The target is a DUF4433 domain-containing protein from the Terrabacteria group.

Target sequence: MRLFHVSEEDSIDIFNPRIPERNDLDKSVGLVWAIDEQRLPNFLTPRNCPRITYHVGEKTSVKDKRVYFTTPDIKHVVIIESKWFEAMKNTSLFIYEFDPKDFELQDSIAGYYISKVRQIPIAKYIISDLFAALFERNVELRVVKNLWDISDRIKGTTLNWSICRMGYAQPRM

Starting nanobody, numbered sequentially: QVQLVESGGGLVQVGGSLRLSCVVSGSFFDDDIIGWYRQAPGKRREMVADIANEENIYYAGSVKGRFTISRDNAKKTSYLQMNNVKPEDTGVYYCRLDGEAQYWGQGTQVTVSS

A model of the two together, with the target as the first chain:
Amino acid sequence: MRLFHVSEEDSIDIFNPRIPERNDLDKSVGLVWAIDEQRLPNFLTPRNCPRITYHVGEKTSVKDKRVYFTTPDIKHVVIIESKWFEAMKNTSLFIYEFDPKDFELQDSIAGYYISKVRQIPIAKYIISDLFAALFERNVELRVVKNLWDISDRIKGTTLNWSICRMGYAQPRM
Amino acid sequence: QVQLVESGGGLVQVGGSLRLSCVVSGSFFDDDIIGWYRQAPGKRREMVADIANEENIYYAGSVKGRFTISRDNAKKTSYLQMNNVKPEDTGVYYCRLDGEAQYWGQGTQVTVSS
């Protein structure tokens, strides 16, 4: 299992546990957050970028595989609004990899893991071209004028989907 | 981990008003869609309203003009103000948060009596 943290900040040498804002977590203990490899493409976007992501899951129907993917070899899609194209082109990201040893699963749906101890990254990857990073991971990128029609449609599917930061999306048409 | 707790359900007379609340814990609430859904006996769960921000609010046609959705990000809470309720508004009302995953509350019963 590989665990990652994506940041716009280049120079993070040590991830110190931070007190969570969430009420369901022990607020007396700071946390370091990580994501699994399957969800990593969902974070290869600029900060606050509204987006729809989806990938093939164990329960994904044959119909949804045919309808929502351009070719059978594509299993992951990221969709952004055209307003964010220039930001995505001009954003560099840094992927910090952790040893999973001191991490535990926090959210199996979102692929979130947490650690109560400080983490020193075992690797750091510089991503200067977010488009290339998605394409080499066999992720299809779609750039659309408005996310809302797709957002409404994807909610009724058997795909593993997420809809993030929609407060920054263009208004509904 | 992410928990949504609805409250404020109960019995309300036709034409009356009721306010539902949904408190969210365990997630970044502020920039994600929070919505209300309902399910009547023997029917499919249907969307009632959702809100991403003040400029991005949706209402189902059956409730538009009667229901108002809002959110208070400081309290991590969404509200559904139900006015001029009708018998067809009877059902279990659920909130849902859409972010890195979809999270549902357990539901609160609303019963409209004549």
């Amino acid at each position: 299992m590989r665990l990652f943290h994506v940041s716009e900040e280049d120079s993070i040498d040590i991830f110190n546990p931070r007190i969570p804002e969430r009420n369901d977590l022990d607020k007396s203990v700071g946390l370091v957050w990580a994501i699994d490899e399957q969800r990593l493409p969902n974070f290869l976007t600029p900060r606050n970028c509204p987006r729809i992501t989806y990938h093939v899951g164990e329960k994904t129907s044959v119909k949804d595989k045919r309808v929502y993917f351009t070719t059978p070899d594509i299993k992951h899609v990221v969709i952004i609004e055209s307003k964010w194209f220039e930001a995505m082109k001009n954003t560099s990201l840094f992927i910090y990899e952790f040893d999973p040893k001191d991490f535990e699963l926090q959210d199996s749906i979102a692929g979130y893991y947490i650690s109560k101890v400080r983490q020193i990254p075992i690797a750091k990857y510089i991503i200067s071209d977010l488009f290339a990073a998605l394409f080499e991971r066999n992720v299809e990128l779609r750039v659309v004028k408005n996310l809302w029609d797709i957002s409404d449609r994807i909610k009724g599917t058997t795909l593993n989907w997420s809809i993030c930061r929609m407060g920054y999306a263009q208004p509904r048409m | 981990q992410v928990q949504l707790v609805e409250s404020g359900g109960g019995l309300v007379q036709v034409g009356g008003s009721l306010r539902l609340s949904c408190v969210v814990s365990g997630s970044f609430f502020d920039d994600d869609i929070i919505g209300w859904y309902r399910q009547a006996p023997g029917k499919r769960r249907e969307m009632v309203a959702d809100i991403a921000n003040e400029e991005n609010i949706y209402y189902a046609g059956s409730v538009k003009g009667r229901f108002t959705i809002s959110r208070d990000n400081a309290k991590k809470t969404s509200y559904l103000q139900m006015n001029n309720v009708k018998p067809e508004d009877t059902g279990v009302y659920y909130c849902r948060l859409d972010g890195e995953a979809q999270y549902w509350g357990q539901g609160t019963q609303v019963t409209v009596s004549s």

All structures and changes in binding described here are computed predictions, not measurements.

## Mutant 1: D31S, G99S

Does the D31S, G99S mutant gain or lose predicted affinity compared with the starting nanobody?

Prediction: It gains a great deal, and both substitutions are kept. In CDR1, S31 gives up a salt bridge to target R165 but retains its backbone hydrogen bonds. In CDR3, S99 adds a hydrogen bond to R165, while binder D32 and E100 gain salt bridges to it. This regrouping around the arginine may explain the gain, though neither substitution is tested alone.

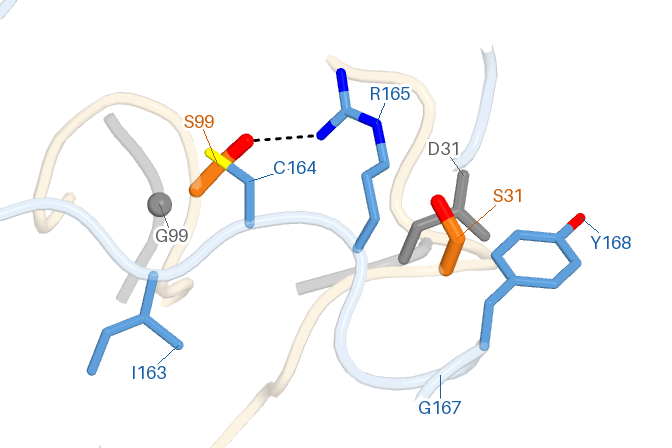
D31S and G99S near target I163, R165 and Y168, with old side chains gray, new ones orange and target residues blue. Each close-up shows one of several predicted models, with close polar atoms joined by dashes; only those that persist from model to model count as bonds in the text.

## Mutant 2: S31D, E100D

Is S31D with E100D expected to improve binding, or is it a liability?

Prediction: It's a liability. D31 makes the same contacts as serine. D100 still touches target Y112 but loses F43, C164 and the R165 salt bridge, probably because aspartate is one carbon shorter. Binder S99 also loses its bond to R165.

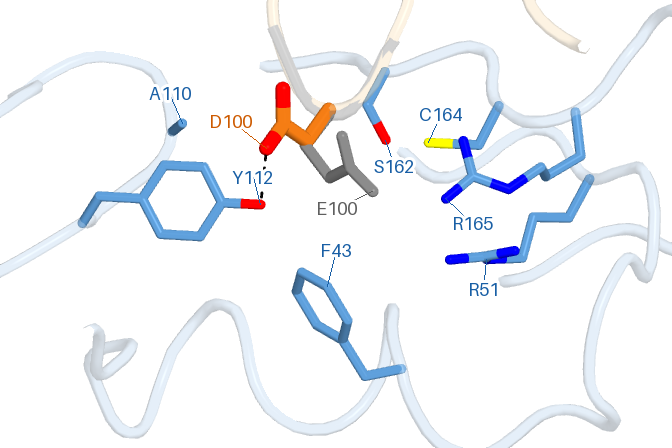
E100D near target F43, Y112, C164 and R165.

## Mutant 3: D50W, Y103R

Is this binder improved by D50W with Y103R?

Prediction: It appears not; binding worsens sharply. Previously, D50 in CDR2 pairs with target K155, and Y103 in CDR3 grazes target D107. The mutant cannot be placed reliably, so its contacts are unknown. Trading a salt bridge for a bulky ring is one possible cause.

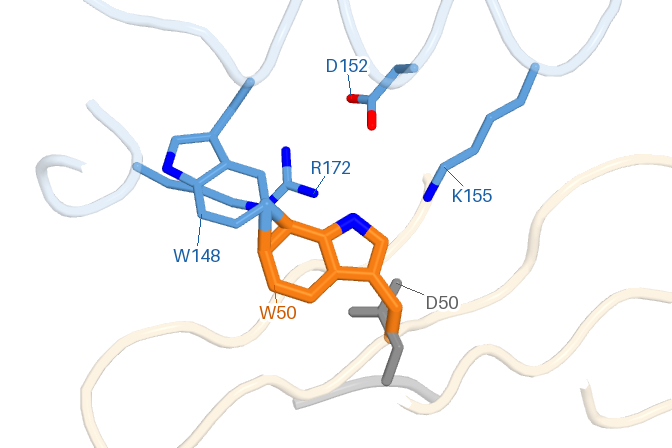
D50W near target W148, D152, K155 and R172.

## Mutant 4: Y58K

What consequence does Y58K have for modelled binding?

Prediction: Binding becomes stronger, making this the best design so far. The CDR2 tyrosine only brushes target R172. Lysine lies against that residue and forms a salt bridge with target D152, which seems to outweigh having two positive charges close together.

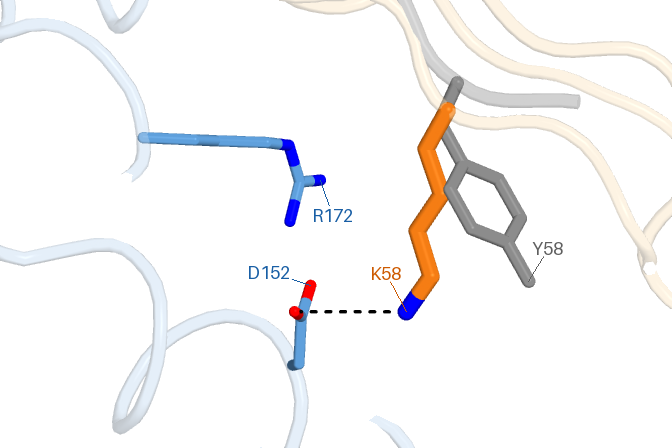
Y58K beside target D152 and R172.

## Mutant 5: G26D

Suppose you are considering ordering G26D. Is it expected to bind better or worse than the best design so far?

Prediction: Neither, it's about the same, and G26 stays. Neither residue makes a lasting target contact from this CDR1 position.

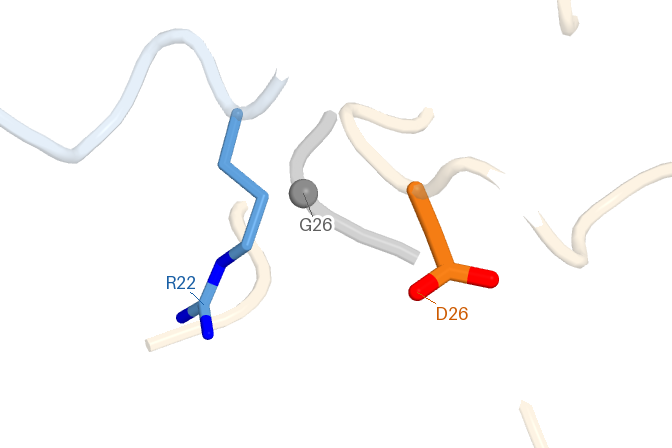
G26D near target R22.

## Mutant 6: N56A, A101R

Does the N56A, A101R mutant gain or lose predicted affinity?

Prediction: It gains affinity, and both substitutions carry forward. In CDR2, A56 still rests on target W148, while binder E55 takes over contact with target P171 and the R172 backbone. In CDR3, R101 adds a salt bridge to target D107. Either change could be responsible.

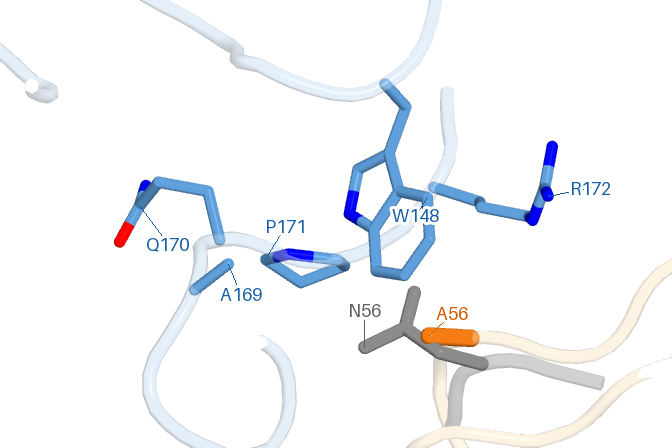
N56A near target W148, P171 and R172.

## Mutant 7: D98G, R101K

Is D98G with R101K expected to help binding, or is it a liability?

Prediction: It's a severe liability. Both CDR3 substitutions replace salt-bridging residues: D98 pairs with target K155, and R101 with target D107. No dependable complex emerges. Lysine keeps its position's charge, whereas glycine removes one and may loosen the loop, making D98G the likelier culprit.

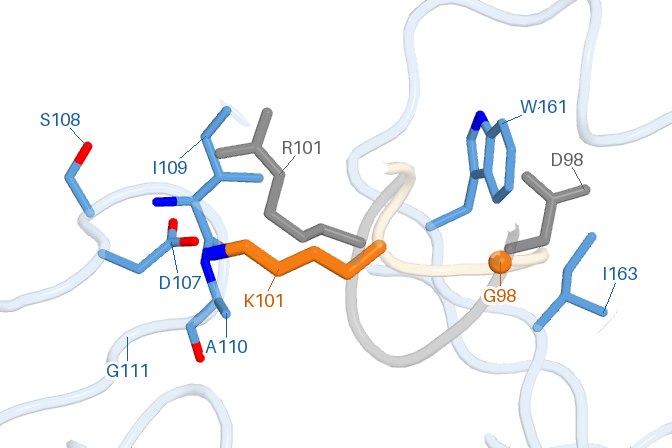
D98G and R101K laid onto the earlier design's pose, near target D107, I109, W161 and I163.

## Mutant 8: S27Y, R101A

Is the binder improved by S27Y with R101A?

Prediction: It appears so, and this becomes the best design so far. Y27 has no stable target contact, and A101 gives up target D107 while staying against I109 and A110, so direct contacts do not explain the gain. CDR1 may settle differently: the F28 backbone now bonds to target R22, and F29 and D32 lean against target R165.

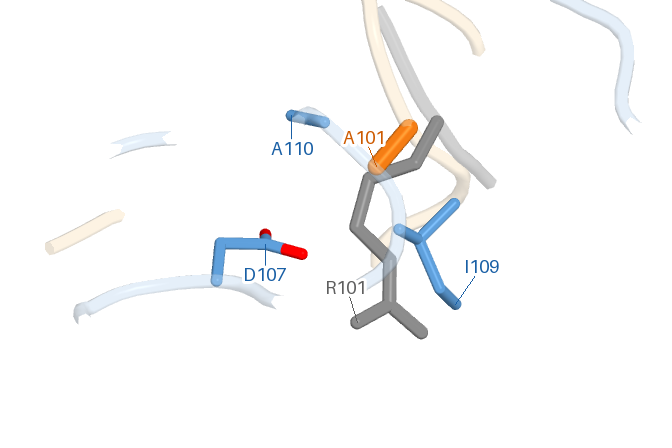
R101A beside target D107, I109 and A110.

## Mutant 9: D32H

What does D32H do to modelled binding?

Prediction: Binding becomes much weaker. Histidine keeps this CDR1 position's hydrogen bond to the target R165 backbone but loses the salt bridge. Binder F29 and S99 lose their R165 contacts too, suggesting that the negative charge helps organize the whole cluster.

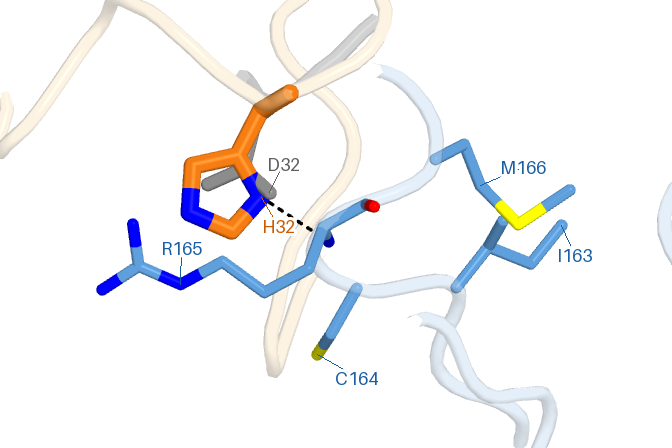
D32H beside target C164 and R165.

## Mutant 10: K58R, S99K

If you ordered K58R with S99K, should you expect better or worse binding?

Prediction: Worse; binding drops. R58 keeps the salt bridge to target D152 but now sits near K155 as well as R172. K99 replaces a hydrogen bond to target R165 with a neighboring positive charge. Repulsion at either site is plausible.

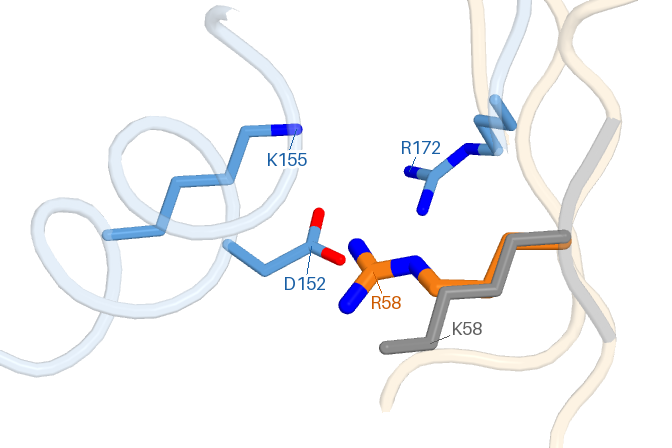
K58R among target D152, K155 and R172.

## Mutant 11: S31D, E55G

Does predicted affinity rise or fall with S31D and E55G?

Prediction: It falls steeply. D31 gains a salt bridge to target R165 while binder D32 loses its own, as though the two compete. G55 loses a backbone hydrogen bond to target R172 and scarcely reaches P171. The two effects cannot be separated here.

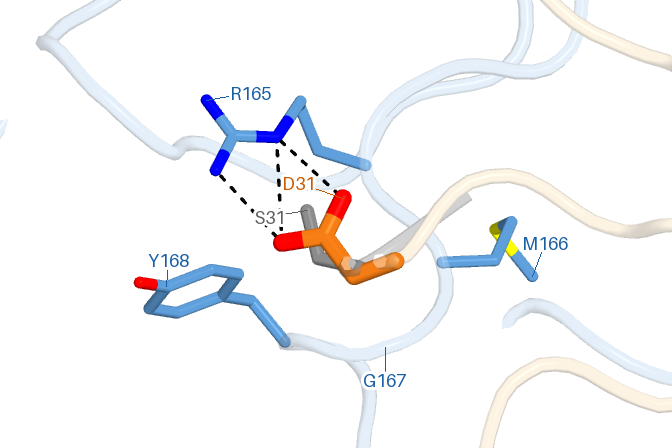
S31D near target R165, G167 and Y168.

## Mutant 12: D98S

Does D98S improve modelled binding, or is it a liability?

Prediction: It's a major liability. Serine loses the salt bridge to target K155 and only skims I163, while binder D32 loses its bridge to target R165. Together with the mutant containing D98G, this suggests that position 98 needs its negative charge.

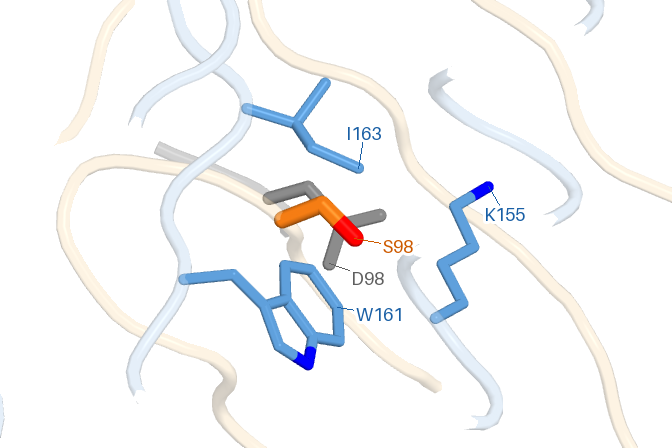
D98S near target K155, W161 and I163.

## Mutant 13: G26T

Is the binder improved by G26T?

Prediction: It appears not; binding worsens. Glycine now lightly touches target R22, D24 and L25. Threonine brushes only L25, and binder F28 loses its bond to R22. Since aspartate is tolerated here in an earlier design, threonine's branching near the backbone may be the problem.

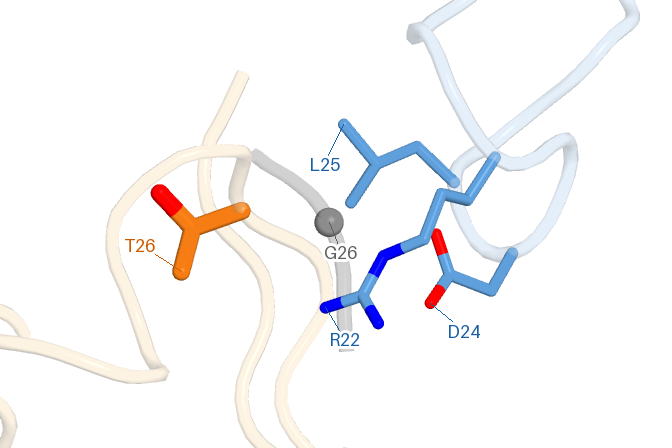
G26T near target R22, D24 and L25.

## Mutant 14: F28Y, S99D

What consequence do F28Y and S99D have for predicted binding?

Prediction: Binding becomes far weaker. Y28 loses the backbone bond to target R22. D99 gains a salt bridge to target R165 but forfeits its backbone bond to I163, and binder E100 loses its bonds to target Y112 and R165. The new acid may simply displace a better-placed one, though F28Y could also contribute.

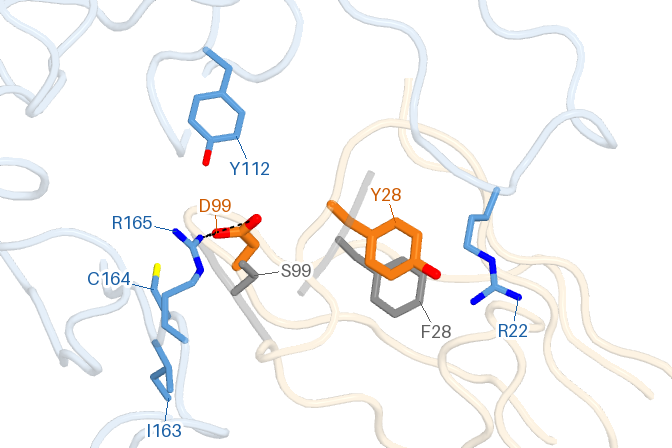
F28Y and S99D with target R22, Y112, I163 and R165.

## Mutant 15: S31G, E55K

Before ordering S31G with E55K, would you predict better or worse binding?

Prediction: Worse than the best design so far. K55 preserves glutamate's contacts. G31 keeps its backbone bonds but no longer nestles against target R165 and Y168, and binder F28 loses target R22. The missing serine side chain may matter, although the charge reversal at 55 cannot be excluded.

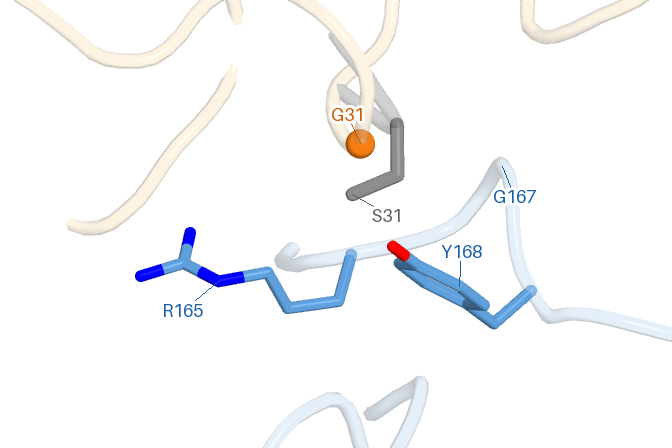
S31G near target R165, G167 and Y168.

## Mutant 16: A52I, E100D

Does the A52I, E100D mutant gain or lose predicted affinity?

Prediction: It loses a great deal, and no trustworthy binding arrangement is found. A52 in CDR2 sits against target W148 and M166, where isoleucine may be too large. E100D may again shorten a needed reach, but it is never tested alone.

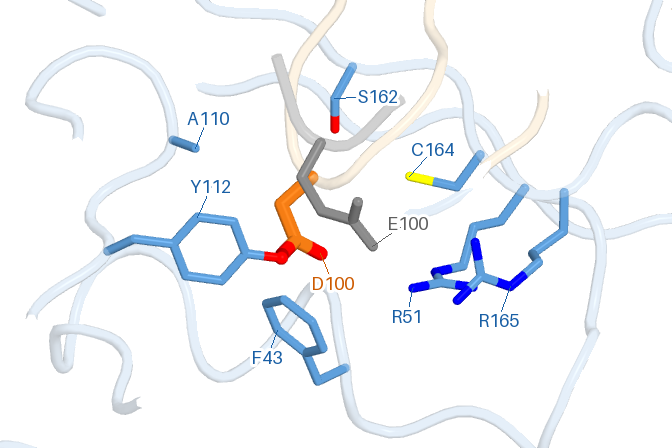
E100D near target F43, R51, Y112 and R165.

## What this target wants

The best design overall is mutant 8, which carries S27Y, D31S, N56A, Y58K and G99S and is predicted to bind far better than the start.

Final sequence: QVQLVESGGGLVQVGGSLRLSCVVSGYFFDSDIIGWYRQAPGKRREMVADIANEEAIKYAGSVKGRFTISRDNAKKTSYLQMNNVKPEDTGVYYCRLDSEAQYWGQGTQVTVSS

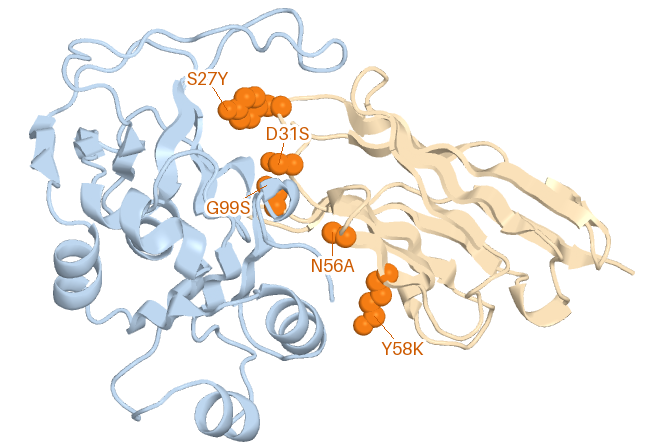
The final complex, with the target pale blue, the binder pale orange and side chains that differ from the start as orange spheres.

The predictions favor surrounding target R165 with acids at binder positions 32 and 100 and small, neutral serines at 31 and 99, whose backbones pair with target M166, G167 and I163. Glutamate's length appears to suit position 100, where it also reaches target F43, R51 and Y112.

They also favor aspartate at 98, and probably at 50, facing target K155, and lysine at 58 facing target D152. Nonpolar binder I33, A52 and A56 cover the target's W148 and M166 patch, while alanine suffices at 101.

The clearest things to avoid are removing the charge of binder D32 or D98 and placing threonine at 26. Paired substitutions also caution against charges at 31 or 99, bulk at 50 or 52, and glycine at 31 or 55.